# Nanobody edits against Giardia RNA polymerase II subunit RPB6

The surface this nanobody covers on Giardia RPB6 combines a loop near the N-terminus, an acidic loop farther along the chain and the start of a short C-terminal helix.

Target sequence: MNQKDTSRTASLVVETGKPTGRERPRPADVRRTPPYLTRYEQARVLGARAYQLSMGAATTLTSVEKGGHLDPLVLARRELDNGDIPIIIRRYLPDGTYEDWSVPELQVIN

Starting nanobody: QVQLVESGGGLVQAEGSLRLSCLVSGDISSLDVAGWYRQAPGKQREFVARIFNGGSTKYADSVRGRFTISKDNSKKTLYLQMGSLQPEDTAVYYCRLLYNTAYWGQGTQVTVSS

The predicted pose of the binder on its target:
């Protein structure tokens, strides 16, 4: 369990777009992209999270919320529905900035 | 390596106020998604309030308008200002941080007497 500690010092960042490496962060209080998780971002997040869980990352679900399931994709879906996936979406903008959004701050659209 | 320590709980009379603090220590760069939960005797732990990286907030309906969550990233501290307290607010209050997984504090008791 503690053997998975090497990734705990920073949240995983899932990037959208192709960065040049020179992009500037947009302060969180002036972000302008829509506050909802797109279907593409949702698929990326679920895949990334399921992979983390399959490699032994600790779930954010309680025992009750897990319901006895061990399938990483099922667990990731439940985490998403709870708003508890600890992943950051980085959205690159045409003006050379990027916005970081925590997945829990984004509204999930079905 | 990440630890959350709550303080500020105690006994207060109905209609009183209390401010909880949660100090986060360890190897973190920001308070990405932070919040407060509470558990009354014999009940399940329930959501109280959450604050996000950009400063937006979400509250349980039962506390909206009475409680205010805030944070100070430079001090790695989360706050809950609780006003207009009622006996129904009596519970152990836990802070929680989502950073790369969920981290929980040990809890602080809040007791509201009538």
């Amino acid at each position: 369990m503690n053997q998975k500690d090497t990734s705990r010092t920073a949240s995983l960042v899932v990037e959208t777009g192709k960065p040049t490496g020179r992009e500037r962060p947009r302060p969180a209080d002036v972000r302008r992209t829509p506050p909802y998780l797109t279907r593409y971002e949702q698929a990326r997040v679920l895949g990334a999270r399921a992979y983390q869980l399959s490699m032994g990352a600790a779930t954010t679900l309680t025992s009750v919320e897990k319901g006895g399931h061990l399938d990483p994709l099922v667990l990731a879906r439940r985490e998403l529905d709870n708003g508890d996936i600890p992943i950051i979406i980085r959205r690159y903008l045409p003006d050379g900035t990027y916005e970081d959004w925590s997945v829990p701050e984004l509204q999930v659209i079905n | 390596q990440v630890q959350l320590v709550e303080s500020g709980g105690g006994l207060v009379q109905a209609e009183g106020s209390l401010r909880l603090s949660c100090l986060v220590s360890g190897d973190i760069s920001s308070l990405d998604v932070a919040g407060w939960y509470r558990q009354a005797p014999g009940k399940q732990r329930e959501f109280v309030a959450r604050i996000f990286n950009g400063g937006s907030t979400k509250y349980a309906d039962s506390v909206r308008g009475r409680f205010t969550i805030s944070k100070d990233n430079s001090k790695k501290t989360l706050y809950l200002q609780m006003g207009s307290l009622q006996p129904e607010d009596t519970a152990v209050y836990y802070c929680r941080l989502l950073y790369n997984t969920a981290y929980w504090g040990q809890g602080t008791q809040v007791t509201v007497s009538s």

Structures and effects on binding are all computed, not measured. Numbering is sequential along each chain, and residues belong to the nanobody unless marked as the target's. Each trial edits the working design, the best so far, and is compared with it.

## Trial 1: F52→N + G54→V + R96→L

In CDR2, F52 rests on target P104 and E105, and G54 grazes target A28 and R31. In CDR3, R96 forms a salt bridge with target D84 and hydrogen-bonds to the target's T60 backbone. With these edits, modelled binding drops sharply. No reliable pose emerges, perhaps because an aromatic contact and a charge pair go together.

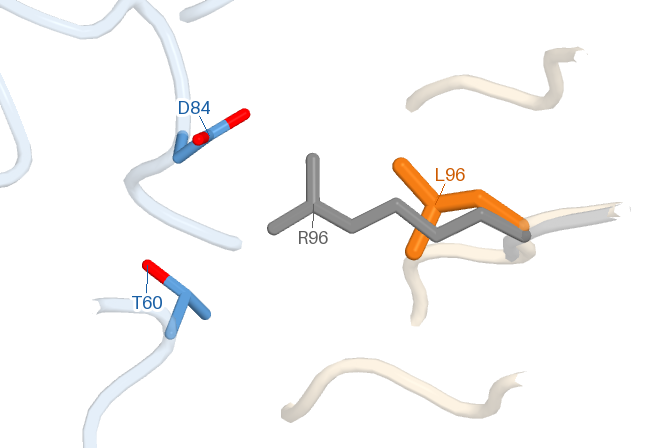
R96→L overlaid on the earlier pose near target T60 and D84, with the old side chain gray, the new one orange and target residues blue. In every panel, a dashed line is a polar contact in that particular model; the text follows the consensus of the predictions, so the two can differ.

## Trial 2: D32→R + G54→E + Y99→P

D32 in CDR1 brushes target S11, I88 and S102, while G54 makes only glancing contact. Y99 in CDR3 lies against target T9 and A10 and hydrogen-bonds to target T9 and S11. Binding is expected to decrease greatly. The model cannot place this variant confidently. Proline's missing backbone NH could matter, as could the charge changes.

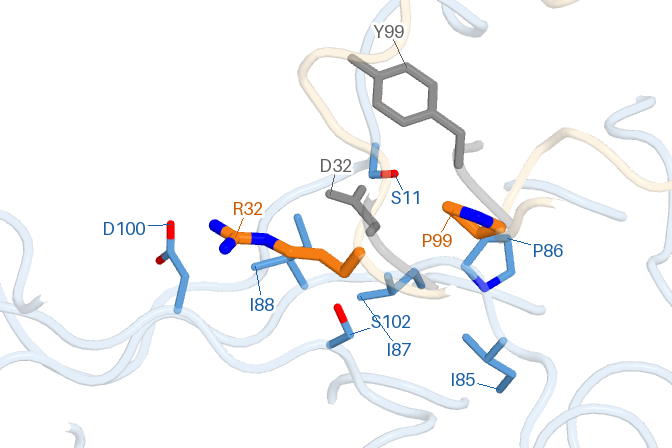
Y99→P and D32→R overlaid on the earlier pose near target S11, P86 and I88.

## Trial 3: F52→L

F52 covers target P104 and E105. Leucine here is predicted to reduce affinity severely. This edit alone leaves no dependable pose, suggesting that a shorter, branched side chain cannot replace the ring's broad contact with proline.

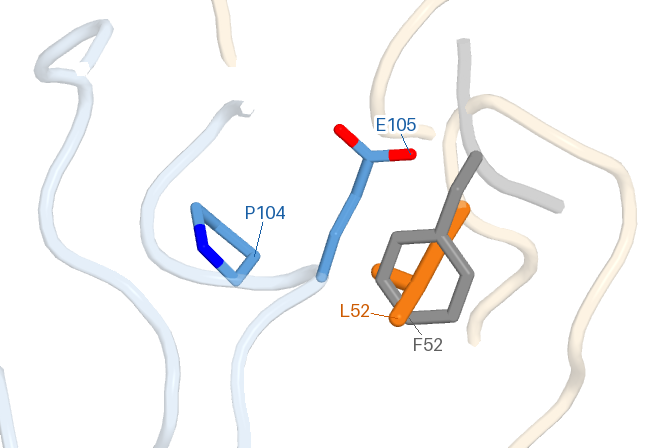
F52→L beside target P104 and E105.

## Trial 4: D27→N + D32→E + Y99→I

In CDR1, D27 skims target T9, and D32 skims target S11, I88 and S102. Y99 holds target T9 through S11. Predicted affinity improves, and this becomes the working design.

N27 packs against target R8 and pairs backbones with target T9, and the longer E32 reaches target I88. I99 keeps tyrosine's packing and backbone bond to target S11, without the bond to target T9. V2 and S29 also engage the target's N-terminal loop. A closer grip there may explain the gain, though no edit is isolated.

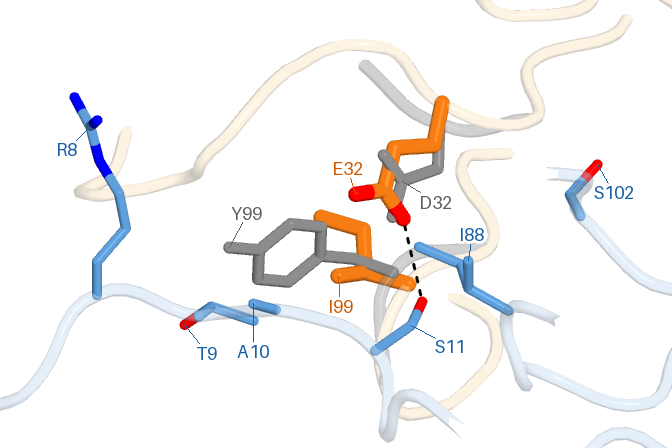
Y99→I and D32→E among target T9, A10, S11 and I88.

## Trial 5: N27→D + I99→H + N100→P

N27 and I99 hold target R8 through S11, while N100 in CDR3 lightly touches that loop and target R49 and P86. With these edits, modelled recognition deteriorates badly. The binder shifts, H99 moves to target P86 through I88 and S102, and P100 makes little contact. D27, V2 and S29 let go of the N-terminal loop, a likely source of the loss.

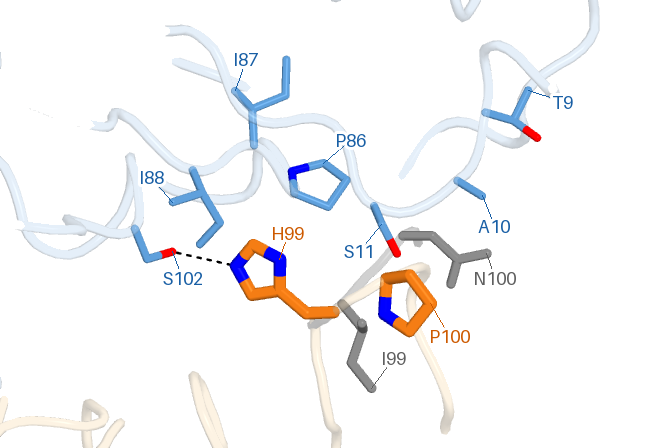
I99→H and N100→P with target T9, S11, P86 and I88.

## Trial 6: I28→L

I28 in CDR1 bonds through its backbone to target R8. With leucine, binding holds about steady in the model, and the working design stays. L28 only grazes target R8 and T9, so that bond appears dispensable.

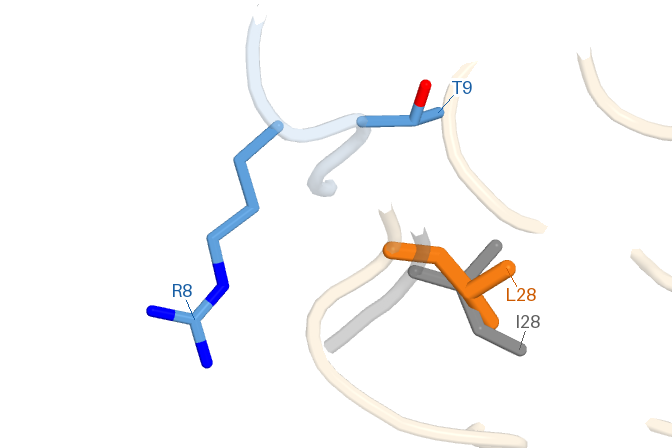
I28→L near target R8 and T9.

## Trial 7: N53→L

N53 in CDR2 scarcely reaches target A28. With leucine, binding is expected to increase, and the edit is carried forward. L53 settles against target I88, D100, W101 and S102, where burying a nonpolar side chain probably pays. N27 and E32 gain hydrogen bonds to target S7 and S11 respectively, while S29 and R96 lose theirs to target T9 and T60.

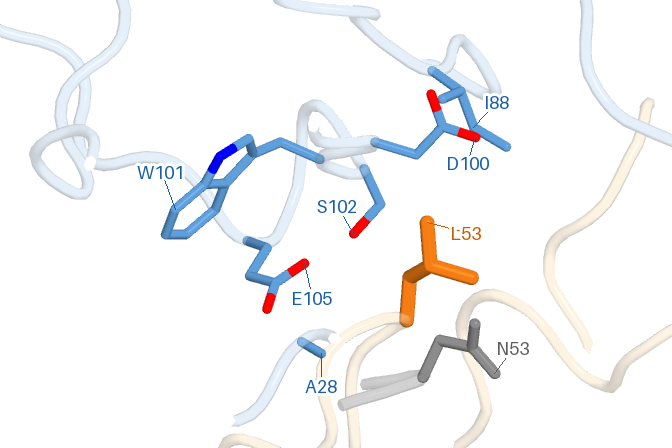
N53→L beside target I88, D100, W101 and S102.

## Trial 8: R50→S + G54→W + N100→S

R50 in CDR2 pairs with target D84 and bonds to the target's G83 backbone. G54's backbone bonds to target E105, and N100 makes only light contacts. The edits are predicted to reduce affinity. S50 makes no lasting contact. W54 meets target R31 and D100 as L53 loses target D100 and W101, and S100 takes over I99's bond to target S11. The new contacts seemingly fail to repay the lost salt bridge and leucine packing.

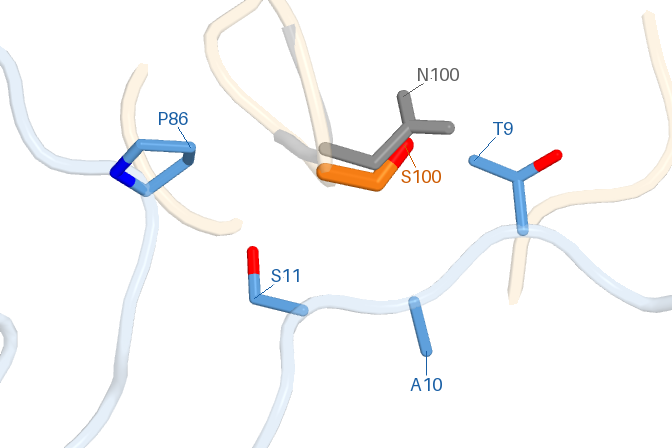
N100→S near target T9, A10, S11 and P86.

## Trial 9: I28→V + N100→G + Y103→I

I28 has its backbone bond to target R8, N100 brushes the N-terminal loop, and Y103 in CDR3 grazes target T9. Computed affinity improves, and all three edits join the working design. G100's backbone bonds to target S11 in place of I99's, V28 makes slight contact and I103 has no steady partner. S56 loses target E105 and L98 loses target T60. These contacts do not explain the gain.

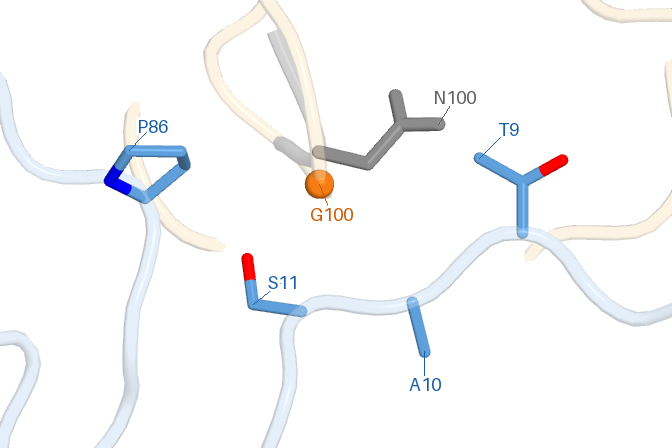
N100→G near target T9, A10, S11 and P86.

## Trial 10: G54→N

G54 bonds through its backbone to target E105. With asparagine, predicted recognition deteriorates steeply. N54 leans on target A28 instead, while E32 and V2 lose packing. This turn may need glycine's small size or backbone freedom.

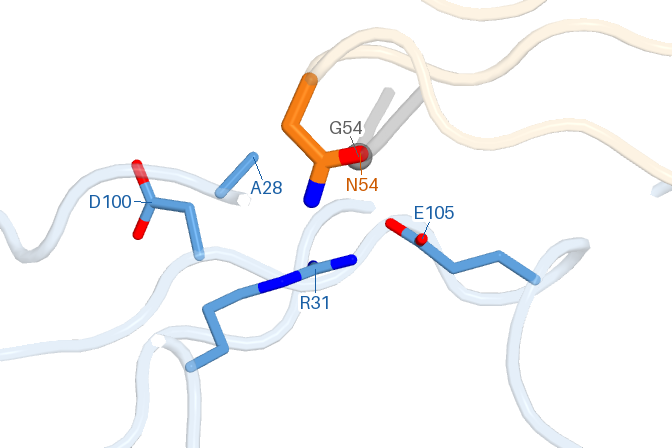
G54→N with target A28, R31, D100 and E105.

## Trial 11: S29→T + V33→L + R96→S

In CDR1, S29 touches target R8 and V33 touches target P104. R96 pairs with target D84. After these edits, modelled binding drops heavily. No credible pose remains. The lost salt bridge and crowding at position 33 are both plausible causes.

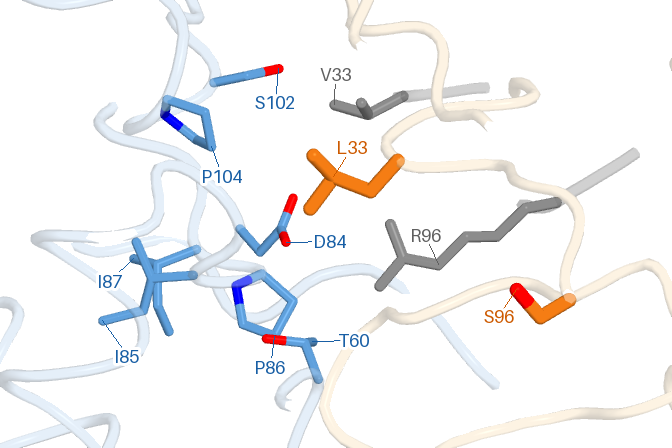
V33→L and R96→S with target T60, D84 and P104.

## Trial 12: F52→M + G100→S + T101→G

F52 lies on target P104 and E105, G100 bonds to target S11, and T101 in CDR3 skims target A58 and P86. Binding is expected to decrease. M52 and S100 keep their predecessors' contacts and G101 grazes target P86, but R50 loses its bond to target G83. Flexible methionine may mimic the ring only partly, though the edits cannot be separated.

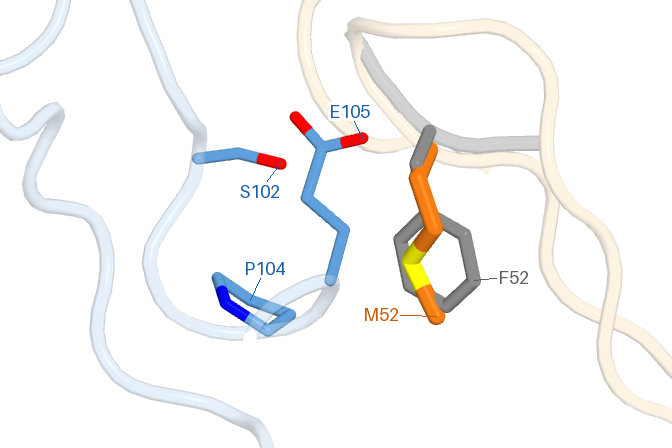
F52→M beside target S102, P104 and E105.

## Trial 13: L53→I + R96→K + G100→N

L53 sits on target I88, D100 and W101, R96 pairs with target D84, and G100 bonds to target S11. This set is predicted to reduce affinity. The salt bridge and backbone bond survive, and I53 trades target D100 for target S102. Despite gains elsewhere, V33 loses target P104 and G54 loses target E105, suggesting a poorer fit at the helix.

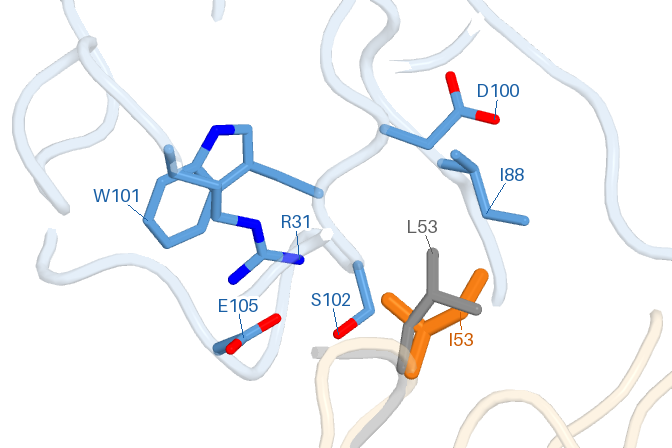
L53→I beside target I88, D100, W101 and S102.

## Trial 14: V33→W + R50→V + L98→G

V33 meets target P104, R50 binds target G83 and D84, and L98 in CDR3 rests on target D84 and P86. Predicted affinity declines drastically. The pose is uncertain, plausibly because the edits add bulk, remove a charge and leave a gap at once.

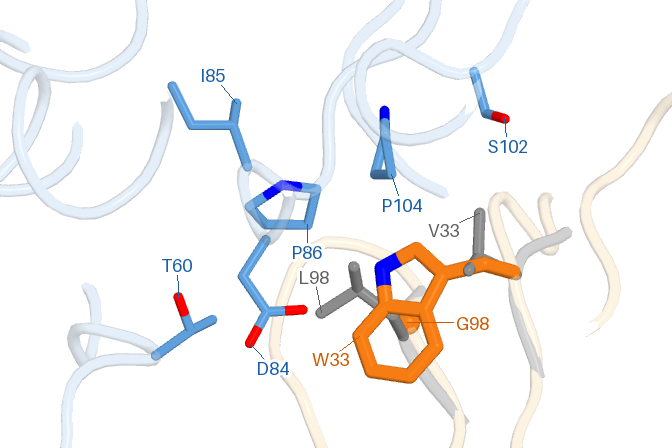
V33→W and L98→G overlaid on the earlier pose near target D84, P86 and P104.

## Trial 15: G54→E + L98→N + I99→L

G54 bonds to target E105, L98 covers target D84 and P86, and I99 covers target T9 and A10. With these edits, modelled recognition deteriorates greatly. No trustworthy pose results. Glutamate near acidic target E105 and a polar residue at position 98 could each contribute.

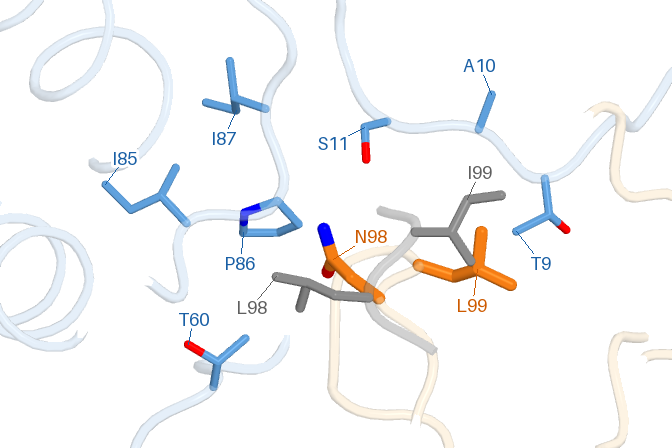
L98→N and I99→L overlaid on the earlier pose near target T9, A10 and P86.

## Trial 16: E32→L

E32 hydrogen-bonds to the side chain and backbone of target S11 and packs against target S11 and I88. With leucine, computed binding drops sharply. L32 adds packing on target P86 and S102 but cannot make those bonds, and V2 and N27 lose contacts with target T9. The carboxylate probably helps hold the N-terminal loop in place.

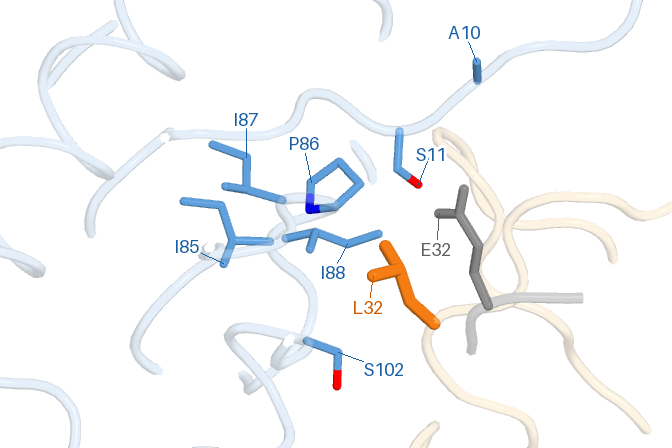
E32→L among target S11, P86, I88 and S102.

## Trial 17: R50→F + L98→Y + G100→T

R50 and L98 both engage the target's D84 loop, and G100 bonds to target S11. Binding is expected to decrease severely. The model settles on no convincing pose. Two aromatic rings may crowd the acidic loop while depriving it of a charge partner.

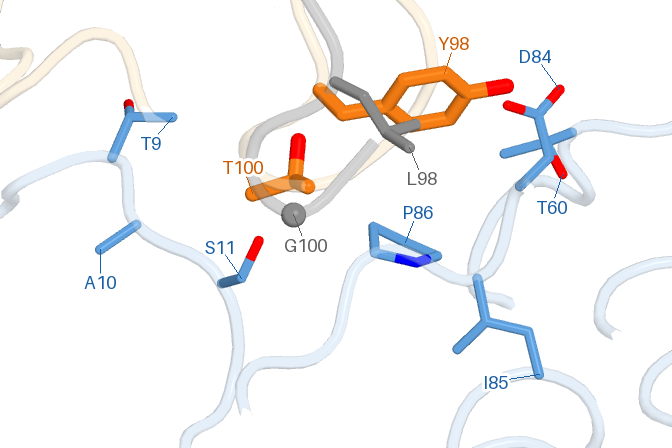
L98→Y and G100→T overlaid on the earlier pose near target S11, D84 and P86.

## Trial 18: S29→Q + L98→Y + T101→L

S29 touches target R8, L98 rests on target D84 and P86, and T101 skims target A58 and P86. The edits are predicted to reduce affinity greatly. The binder moves, putting Y98 on target P104, L101 on target P86 and I88, and Q29 just within reach of target D29. V2 and N27 release the N-terminal loop. The larger side chains probably do not fit the earlier arrangement.

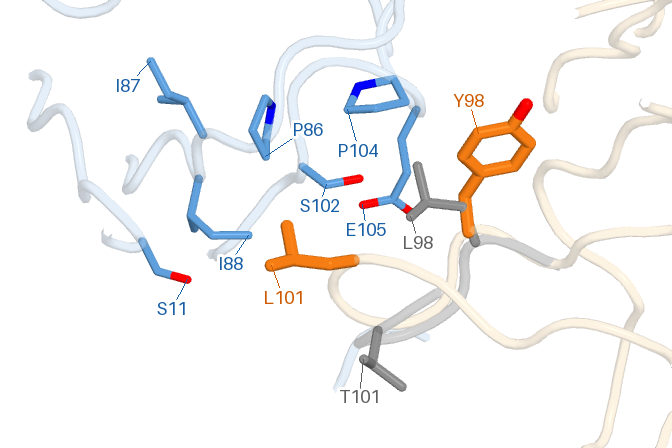
L98→Y and T101→L near target P86, I88 and P104, with the old binder overlaid on the new pose.

## The final design

The best design comes from trial 9 and carries D27→N + I28→V + D32→E + N53→L + Y99→I + N100→G + Y103→I. Its interface is modelled with confidence, and it is predicted to bind far better than the start.

Final nanobody: QVQLVESGGGLVQAEGSLRLSCLVSGNVSSLEVAGWYRQAPGKQREFVARIFLGGSTKYADSVRGRFTISKDNSKKTLYLQMGSLQPEDTAVYYCRLLIGTAIWGQGTQVTVSS

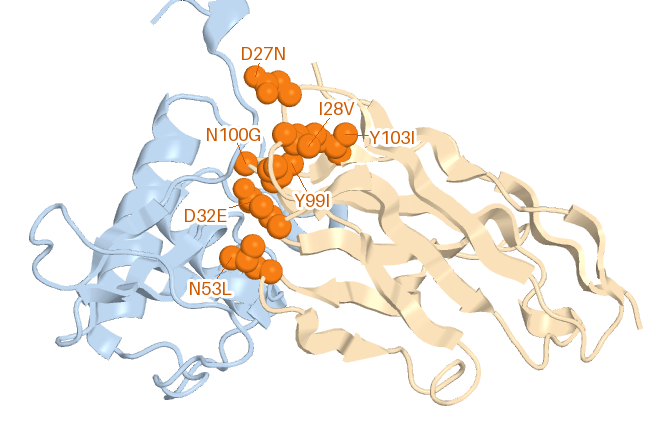
The final complex, with the target pale blue, the binder pale orange and side chains that differ from the start as orange spheres.

## What this target wants

The predictions favor a binder that holds the target's N-terminal loop, from S7 to S11, using V2, N27, S29, I99, the G100 backbone and the hydrogen bonds of E32. They also favor leucine at 53 against target I88 and W101, phenylalanine at 52 over target P104, and glycine at 54. Single edits support the choices at 32, 52, 53 and 54, and show that position 28 tolerates leucine.

Combined edits give weaker support for arginines at 50 and 96 facing target D84, a compact valine at 33, and leucine at 98 against target P86. The predictions argue against removing those charges, adding a side chain at 54, or trading E32's hydrogen bonds for extra nonpolar contact. Both variants that shift the pose and release the target's N-terminal loop are predicted to bind far worse, despite their new contacts.